The target was a DUF86 domain-containing protein from bacteria of the candidate phyla, and the sequence used may represent a single domain. Its binding site was a largely helical surface bearing charged, aliphatic and aromatic side chains.

Target sequence: MRIDRDRLHLLHIRDAIAKIEEYVQDTTFDEFADQGRTYDAIMLQFIVIGEAINDLSSQFKEQHAAVPWHKPVGMRNQIAHGYFDVKPDIVWQTIQENVPELKKHIEGLV

Starting binder, a nanobody (VHH): QVQLVESGGGLVQAGGSLRLSCAASGYTSSIRAMGWYRQAPGKERELVAGILLAYGITYYADSVKGRFTISRDNAKNTVYLQMNSLKPEDTAVYYCAAMRYGSTPFSYWGQGTQVTVSS

Computed backbone of the complex, before any changes:
């Protein structure tokens, strides 16, 4: 039975999303694109999210196939394969467009 | 101002190993990342490996994955490049580089150290 482990991973995803929202609320794109401390903190949270999703059971992800699991895992993979090559505008677009979508799904599951 | 001093280059046979070191001094609290570039004759400089000092997140060029390992000692402001299973194509001048917070590219450079891998 993996119910407790899957719930732990979901809570980690929710908390990482909340950190991204907190970090970006006081940040303009120009400040974000300078790749300072806020940028790196957000990049770490995308890694946390993708890894937590990879740790979810296959059964759980199959039961909740409407969640776009592949998008945050794809972002994590881009970061892991080329941290310094990831373009800030792509990360910013992910924050503005994909994170709210994921948040809505995650809040329905926790 | 940041100064970078490399060491550890040399001549080695194919299949051998070398360990490069780079010590940073000056305003080291502003350093976001350190890494190693290499430049072979007639080629452009390329990033081989990098590390984000605060979080230990690493990057490797595809050509060196599984053979090279970057590591850090934040107390000494030093990064290391362990190079294993060396190939003649790894022959280059290796440059330590550093990036500050609020800067887009690596902008501080060491003097470079020659690595020569003989067949």
């Amino acid at each position: 039975m993996r119910i407790d482990r899957d719930r732990l991973h979901l809570l980690h995803i929710r908390d990482a999303i909340a950190k991204i929202e907190e970090y970006v609320q006081d940040t303009t794109f120009d400040e974000f694109a300078d790749q300072g401390r806020t940028y790196d903190a957000i990049m770490l949270q995308f890694i946390v999210i993708g890894e937590a999703i990879n740790d979810l059971s296959s059964q759980f992800k199959e039961q909740h196939a409407a969640v776009p699991w592949h998008k945050p895992v794809g972002m994590r993979n881009q970061i892991a394969h080329g941290y310094f090559d990831v373009k800030p505008d792509i990360v910013w677009q992910t924050i503005q467009e994909n994170v709210p979508e994921l948040k809505k799904h995650i809040e329905g599951l926790v | 101002q940041v100064q970078l001093v490399e060491s550890g280059g040399g001549l080695v046979q194919a299949g051998g190993s070398l360990r490069l070191s780079c010590a940073a001094s000056g305003y080291t609290s502003s350093i976001r990342a350190m890494g190693w570039y290499r430049q072979a004759p007639g080629k452009e400089r390329e990033l081989v490996a990098g590390i984000l000092l605060a979080y230990g997140i690493t990057y490797y060029a595809d050509s060196v994955k599984g053979r090279f390992t970057i590591s850090r000692d934040n107390a000494k402001n030093t990064v290391y490049l362990q190079m294993n299973s060396l190939k003649p194509e790894d022959t280059a001048v290796y440059y330590c580089a550093a990036m500050r917070y609020g800067s887009t590219p690596f902008s501080y450079w060491g003097q470079g150290t020659q690595v020569t891998v003989s067949s």

Residues were numbered sequentially along each chain, not by an antibody scheme. The site comprised target residues Asp34 to Arg37, Tyr39 to Ala41, Met43, Leu44, Ile47 and Ala80 to Phe84. All structures and binding outcomes were computed predictions, not measurements. Each step mutated the running best, initially the starting binder, and was compared with it.

## Step 1: G50F/Y55V/G102D

In CDR2, Gly50 grazed target Phe84, and Tyr55 packed against target Asp40, Ala41 and Leu44; Gly102 in CDR3 brushed target residues 34 to 36. Introduced into the binder, G50F/Y55V/G102D improved the predicted affinity, and all three mutations were carried forward.

Phe50 packed against target Phe84, Val55 retained target Asp40 and Leu44, and Asp102 made no steady contact. Binder Ile57 gained target Leu44, while binder Ala33 lost target Phe84 and binder Tyr59 lost target His81 and Gly82. The new aromatic pairing plausibly helped, although no mutation was isolated.

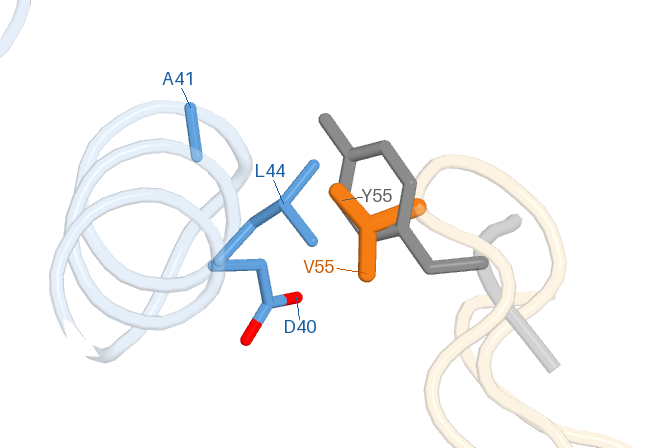
Y55V beside target Asp40, Ala41 and Leu44, with the old side chain gray, the new one orange and target residues blue. Each close-up shows one of several predicted models, with close polar atoms joined by dashes; only those that persist from model to model count as bonds in the text.

## Step 2: S29D/Y101I/S103N

Ser29 in CDR1 made a backbone hydrogen bond to target Arg37. In CDR3, Tyr101 lay against target Gly36 and Arg37, and Ser103 had no steady partner. Carrying S29D/Y101I/S103N, the binder formed a far weaker predicted interaction than the running best.

It could not be placed reliably on the target. Isoleucine may have poorly replaced a flat ring lying over glycine and arginine, but the other mutations could also have contributed.

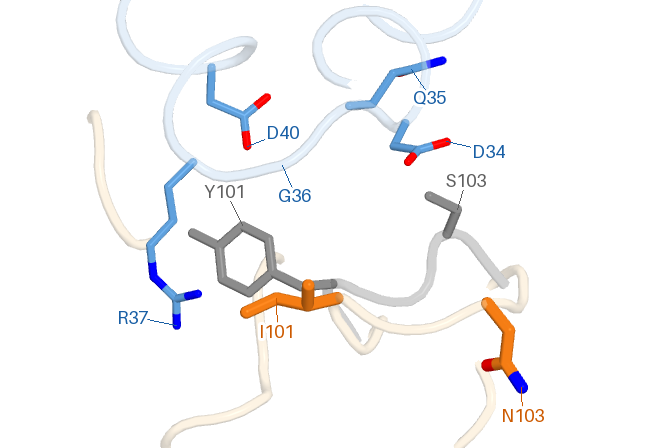
Y101I/S103N, laid onto the earlier pose, with target Asp34 to Arg37 and Asp40.

## Step 3: R32L

Arg32 in CDR1 formed a salt bridge with target Asp40 and both hydrogen-bonded to and packed against target Gln35. The computed effect of R32L on binding was strongly unfavorable.

No dependable binding mode emerged. Leucine has neither a charge nor a side-chain hydrogen-bond donor, so this single mutation suggested that the polar contacts of arginine anchored the complex.

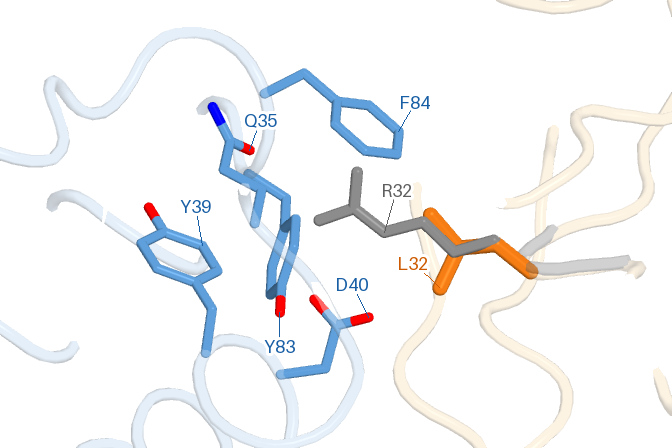
R32L, laid onto the earlier pose, with target Gln35, Tyr39, Asp40, Tyr83 and Phe84.

## Step 4: F50Y

Phe50 rested against target Phe84. The F50Y variant was predicted to bind more tightly and became the running best.

Tyr50 kept that contact, added packing against target Tyr83 and hydrogen-bonded to the backbone of the same residue. Since only a hydroxyl had been added, the gain probably came from satisfying a backbone polar group while preserving the aromatic packing.

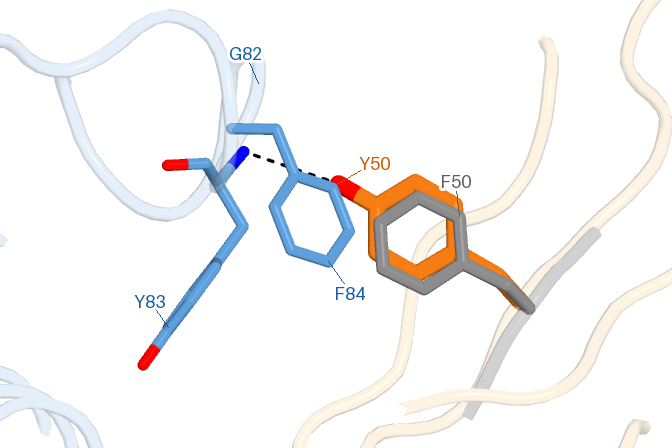
F50Y beside target Gly82, Tyr83 and Phe84.

## Step 5: L52F/M99F/Y101Q

Leu52 in CDR2 packed against target Asp40, Tyr83 and Phe84, Met99 in CDR3 against target Phe84, and Tyr101 against target Gly36 and Arg37. Together, L52F/M99F/Y101Q severely compromised the predicted affinity.

The variant had no reliable pose. Two additional rigid rings may have crowded target Phe84, while glutamine removed the aromatic surface at binder position 101.

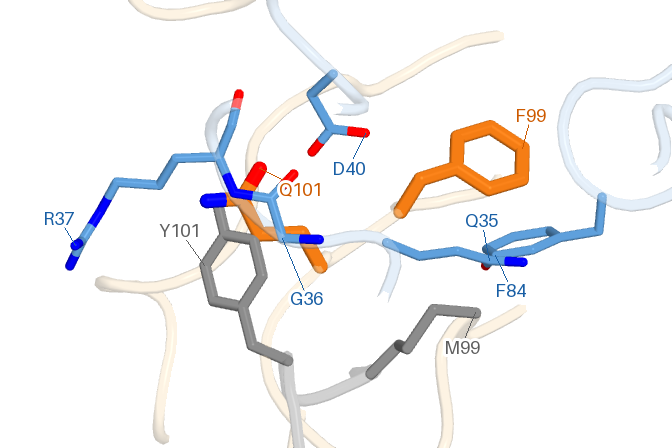
Y101Q/M99F with target Gln35, Gly36, Arg37, Asp40 and Phe84.

## Step 6: R32F/V55M/Y101D

Arg32 engaged target Gln35 and Asp40, Val55 touched target Asp40 and Leu44, and Tyr101 covered target Gly36 and Arg37. With R32F/V55M/Y101D, the modelled interaction was much weaker than that of the running best.

Its placement was uncertain. As in step 3, removing the salt bridge might have sufficed, leaving the effects of the other two mutations unresolved.

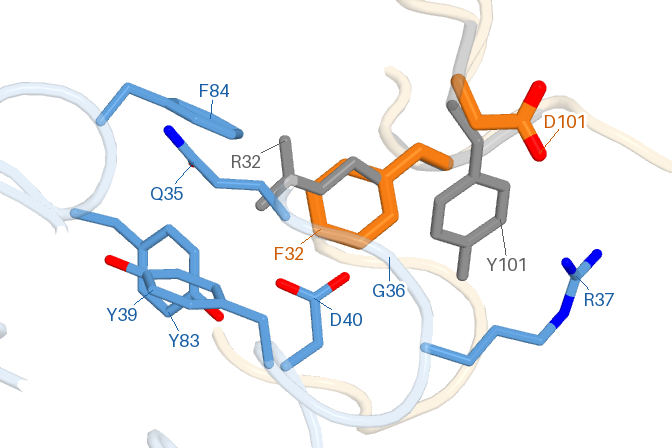
R32F/Y101D, laid onto the earlier pose, with target Gln35 to Arg37, Tyr39, Asp40, Tyr83 and Phe84.

## Step 7: S29I/R32T/Y101D

Ser29 and Tyr101 both contacted target Arg37, and Arg32 paired with target Asp40. The predicted effect of S29I/R32T/Y101D was markedly unfavorable.

No credible complex was obtained. Threonine is polar but short and neutral, and probably could not replace arginine. Any attraction between binder Asp101 and target Arg37 was apparently insufficient to compensate.

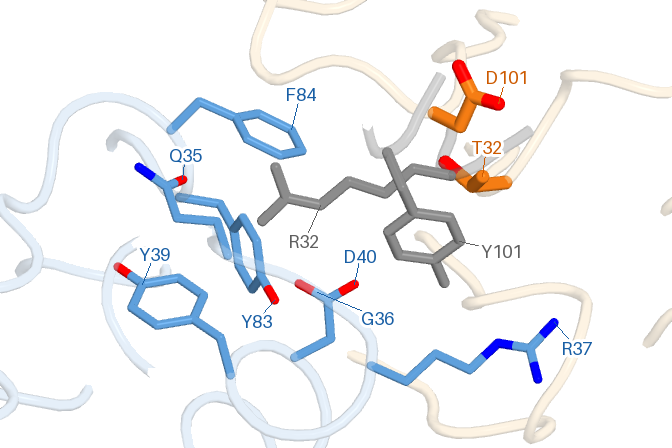
R32T/Y101D with target Gln35 to Arg37, Tyr39, Asp40, Tyr83 and Phe84.

## Step 8: F106L

Phe106 in CDR3 packed against target Phe84. The F106L variant was expected to bind far less tightly than the running best.

Leu106 made no steady target contact, although binder Tyr101 gained packing and a hydrogen bond with target Asp40. Hydrophobicity alone therefore seemed insufficient at position 106, where the reach and flat face of the ring probably mattered.

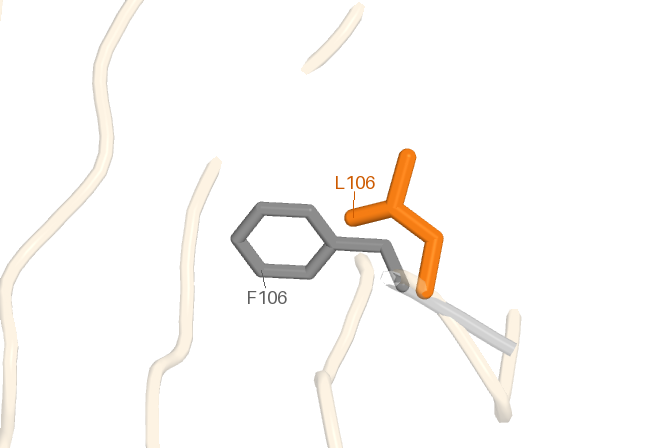
F106L, with the old binder laid onto the new pose and no target residue close enough to be drawn.

## Step 9: S29Y/R32P/Y101F

Ser29 hydrogen-bonded to target Arg37, Arg32 held target Gln35 and Asp40, and Tyr101 lay over target Gly36 and Arg37. Introducing S29Y/R32P/Y101F sharply reduced the computed affinity.

The binding geometry was unresolved. Proline removed the charge and may have distorted CDR1, so the result said little about the conservative Y101F mutation.

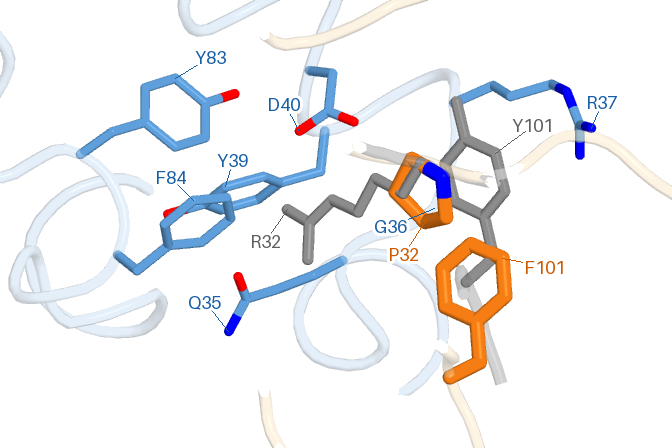
Y101F/R32P, laid onto the earlier pose, with target Gln35 to Arg37, Tyr39, Asp40, Tyr83 and Phe84.

## Step 10: Y50G/L52F/V55F

Within CDR2, Tyr50 and Leu52 contacted target Tyr83 and Phe84, while Leu52 and Val55 both met target Asp40. Carrying Y50G/L52F/V55F, the binder made a much weaker predicted interaction.

It lacked a trustworthy pose. Glycine removed the ring and hydroxyl associated with the earlier gains, and larger side chains nearby apparently could not stand in for them.

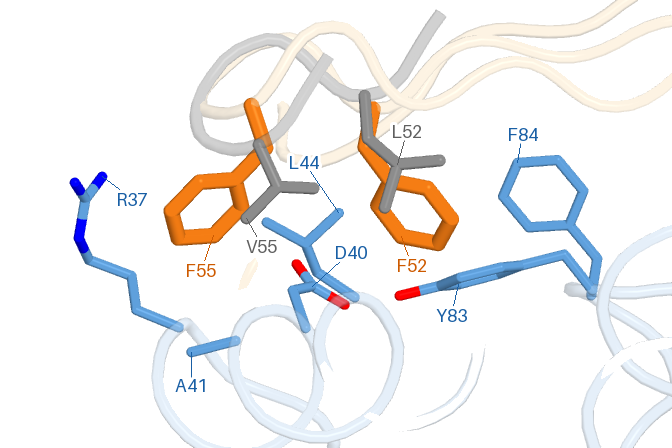
L52F/V55F with target Arg37, Asp40, Ala41, Leu44, Tyr83 and Phe84.

## Step 11: R32M/L52M/V55P

Arg32, Leu52 and Val55 all converged on target Asp40, the first through its salt bridge. The modelled effect of R32M/L52M/V55P was highly unfavorable.

No pose could be assigned with confidence. Methionine offers some of arginine's length without its charge, consistent with a need for the salt bridge, though proline may also have disturbed CDR2.

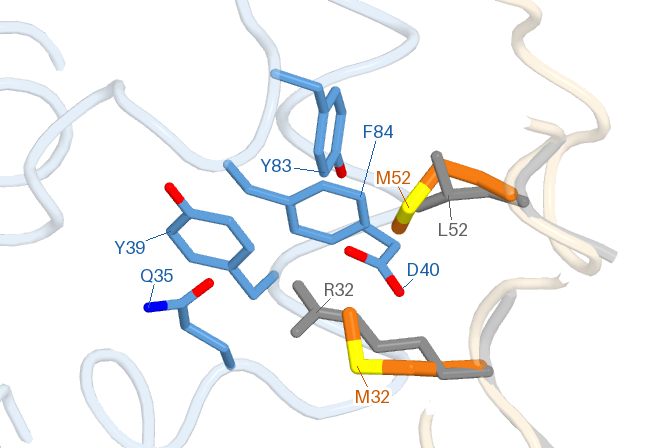
R32M/L52M, laid onto the earlier pose, with target Gln35, Tyr39, Asp40, Tyr83 and Phe84.

## Step 12: L52F/Y101R/F106A

Leu52 and Phe106 both touched target Phe84, and Tyr101 adjoined target Gly36 and Arg37. The L52F/Y101R/F106A variant was predicted to bind much less tightly.

Its orientation remained undetermined. Alanine removed the ring implicated in step 8, and binder Arg101 may additionally have been repelled by target Arg37.

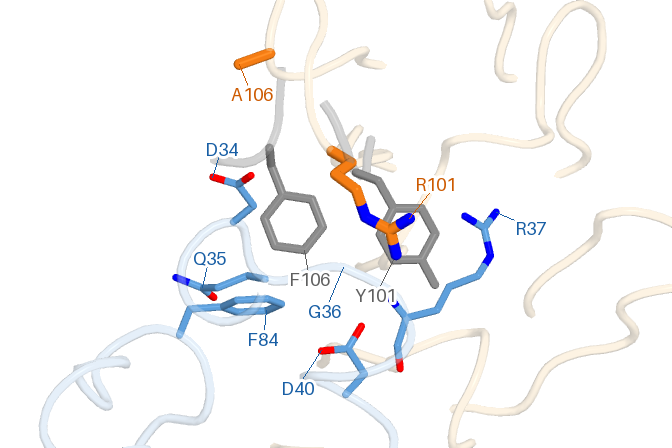
Y101R/F106A, laid onto the earlier pose, with target Asp34 to Arg37, Asp40 and Phe84.

## Step 13: I57S/M99W/Y101Q

Ile57 in CDR2 packed against target Leu44, Ile47 and Tyr83, Met99 against target Phe84, and Tyr101 against target Gly36 and Arg37. Introduced together, I57S/M99W/Y101Q greatly lowered the predicted affinity.

No convincing pose was found. Serine would cover the hydrophobic patch poorly, tryptophan may have been too bulky, and the ring at position 101 was lost; these effects could not be separated.

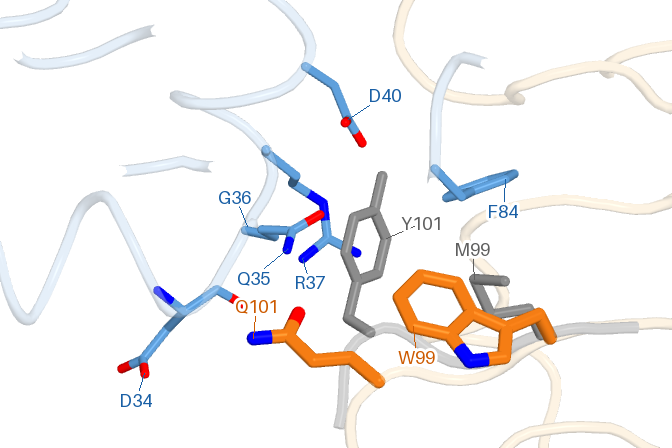
Y101Q/M99W, laid onto the earlier pose, with target Asp34 to Arg37, Asp40 and Phe84.

## Step 14: S29K/Y50G/V55F

Ser29 bonded to target Arg37, Tyr50 engaged target Tyr83 and Phe84, and Val55 touched target Asp40 and Leu44. With S29K/Y50G/V55F, the computed interaction was far weaker than that of the running best.

Lys29 had no steady contact, and Gly50 only skimmed target Phe84, which binder Ala33 again contacted. Phe55 packed against target Arg37, Asp40 and Ala41 but not Leu44. These replacements probably failed to offset the lost hydrogen bonds and tyrosine packing.

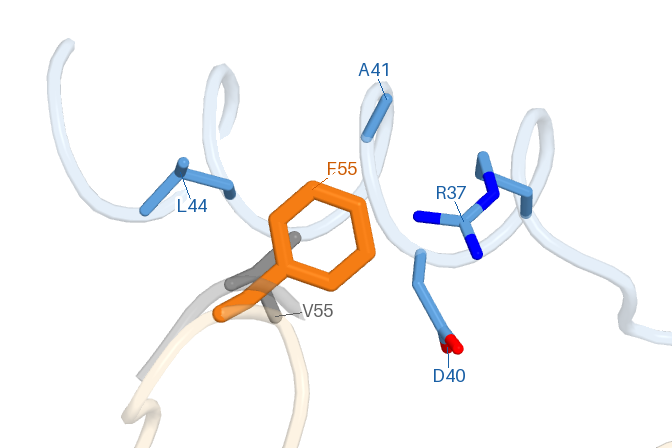
V55F beside target Arg37, Asp40, Ala41 and Leu44.

## Step 15: Y101P

Tyr101 packed against target Gly36 and Arg37. On its own, Y101P had a strongly unfavorable predicted effect on binding.

The variant could not be positioned reliably. Loss of the ring would fit the other non-aromatic replacements here, but proline also constrains the backbone and may have reshaped CDR3.

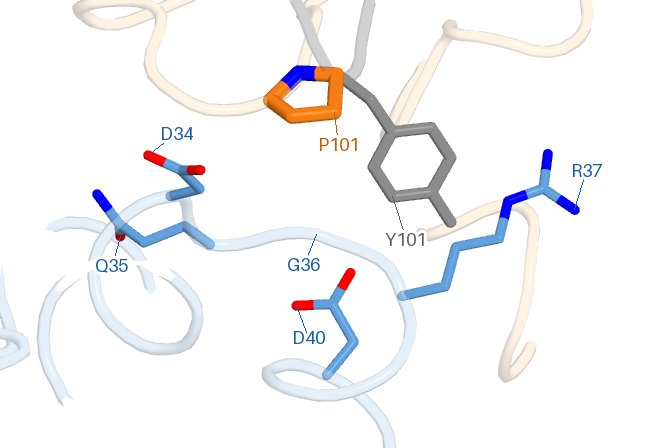
Y101P with target Asp34 to Arg37 and Asp40.

## Step 16: S29Y/R32I/L52D

Ser29 contacted target Arg37, Arg32 bound target Gln35 and Asp40, and Leu52 lay against target Asp40, Tyr83 and Phe84. The S29Y/R32I/L52D variant was expected to bind far less tightly than the running best.

No well-defined complex resulted. The mutations removed a positive charge near target Asp40 and introduced a negative one, probably replacing attraction with repulsion.

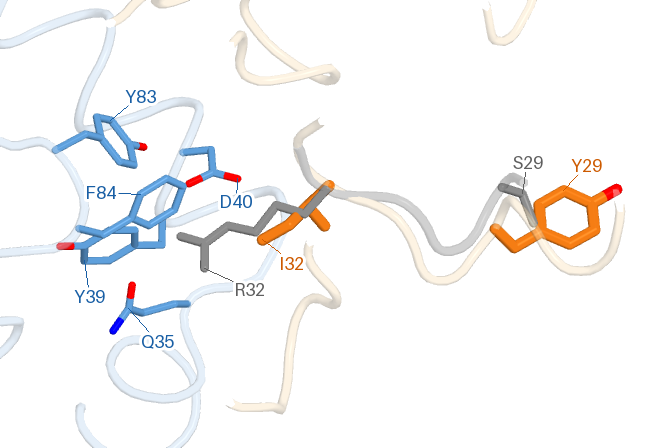
S29Y/R32I, laid onto the earlier pose, with target Gln35, Tyr39, Asp40, Tyr83 and Phe84.

## The final design and the target's preferences

The best design overall came from step 4 and carried G50Y/Y55V/G102D relative to the start. It was predicted to bind far better than the starting binder, with a confidently modelled interface.

Final sequence: QVQLVESGGGLVQAGGSLRLSCAASGYTSSIRAMGWYRQAPGKERELVAYILLAVGITYYADSVKGRFTISRDNAKNTVYLQMNSLKPEDTAVYYCAAMRYDSTPFSYWGQGTQVTVSS

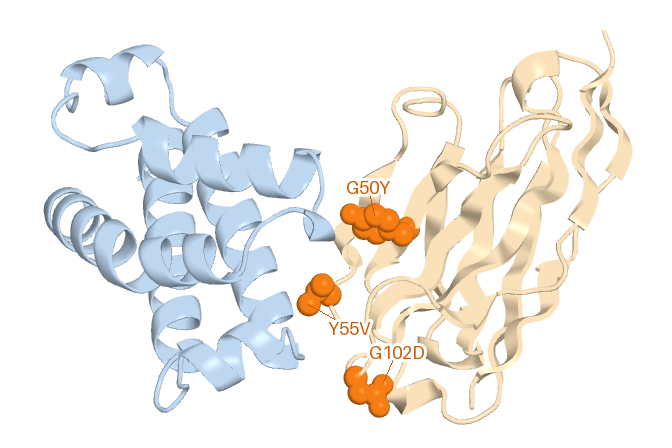
The whole final complex, with the target pale blue, the binder pale orange and side chains differing from the start as orange spheres.

The predictions favored a charged anchor beside an aromatic cluster. Single mutations supported arginine at binder position 32 for target Asp40 and Gln35, tyrosine at 50 for the ring and backbone of target Tyr83 and for Phe84, and phenylalanine at 106 for target Phe84. They also favored tyrosine over proline at 101, against target Gly36 and Arg37.

Binder Leu52, Val55, Ile57 and Met99 supplied moderately sized nonpolar side chains along target Leu44, Ile47, Tyr83 and Phe84, and binder Ser29 added a backbone hydrogen bond to target Arg37. These preferences were less certain, since none was tested alone. The predictions argued most clearly against neutralizing position 32, removing the rings at 50 or 106 and placing proline at 101, and more tentatively against extra bulk at 52 or 99 and negative charge beside target Asp40.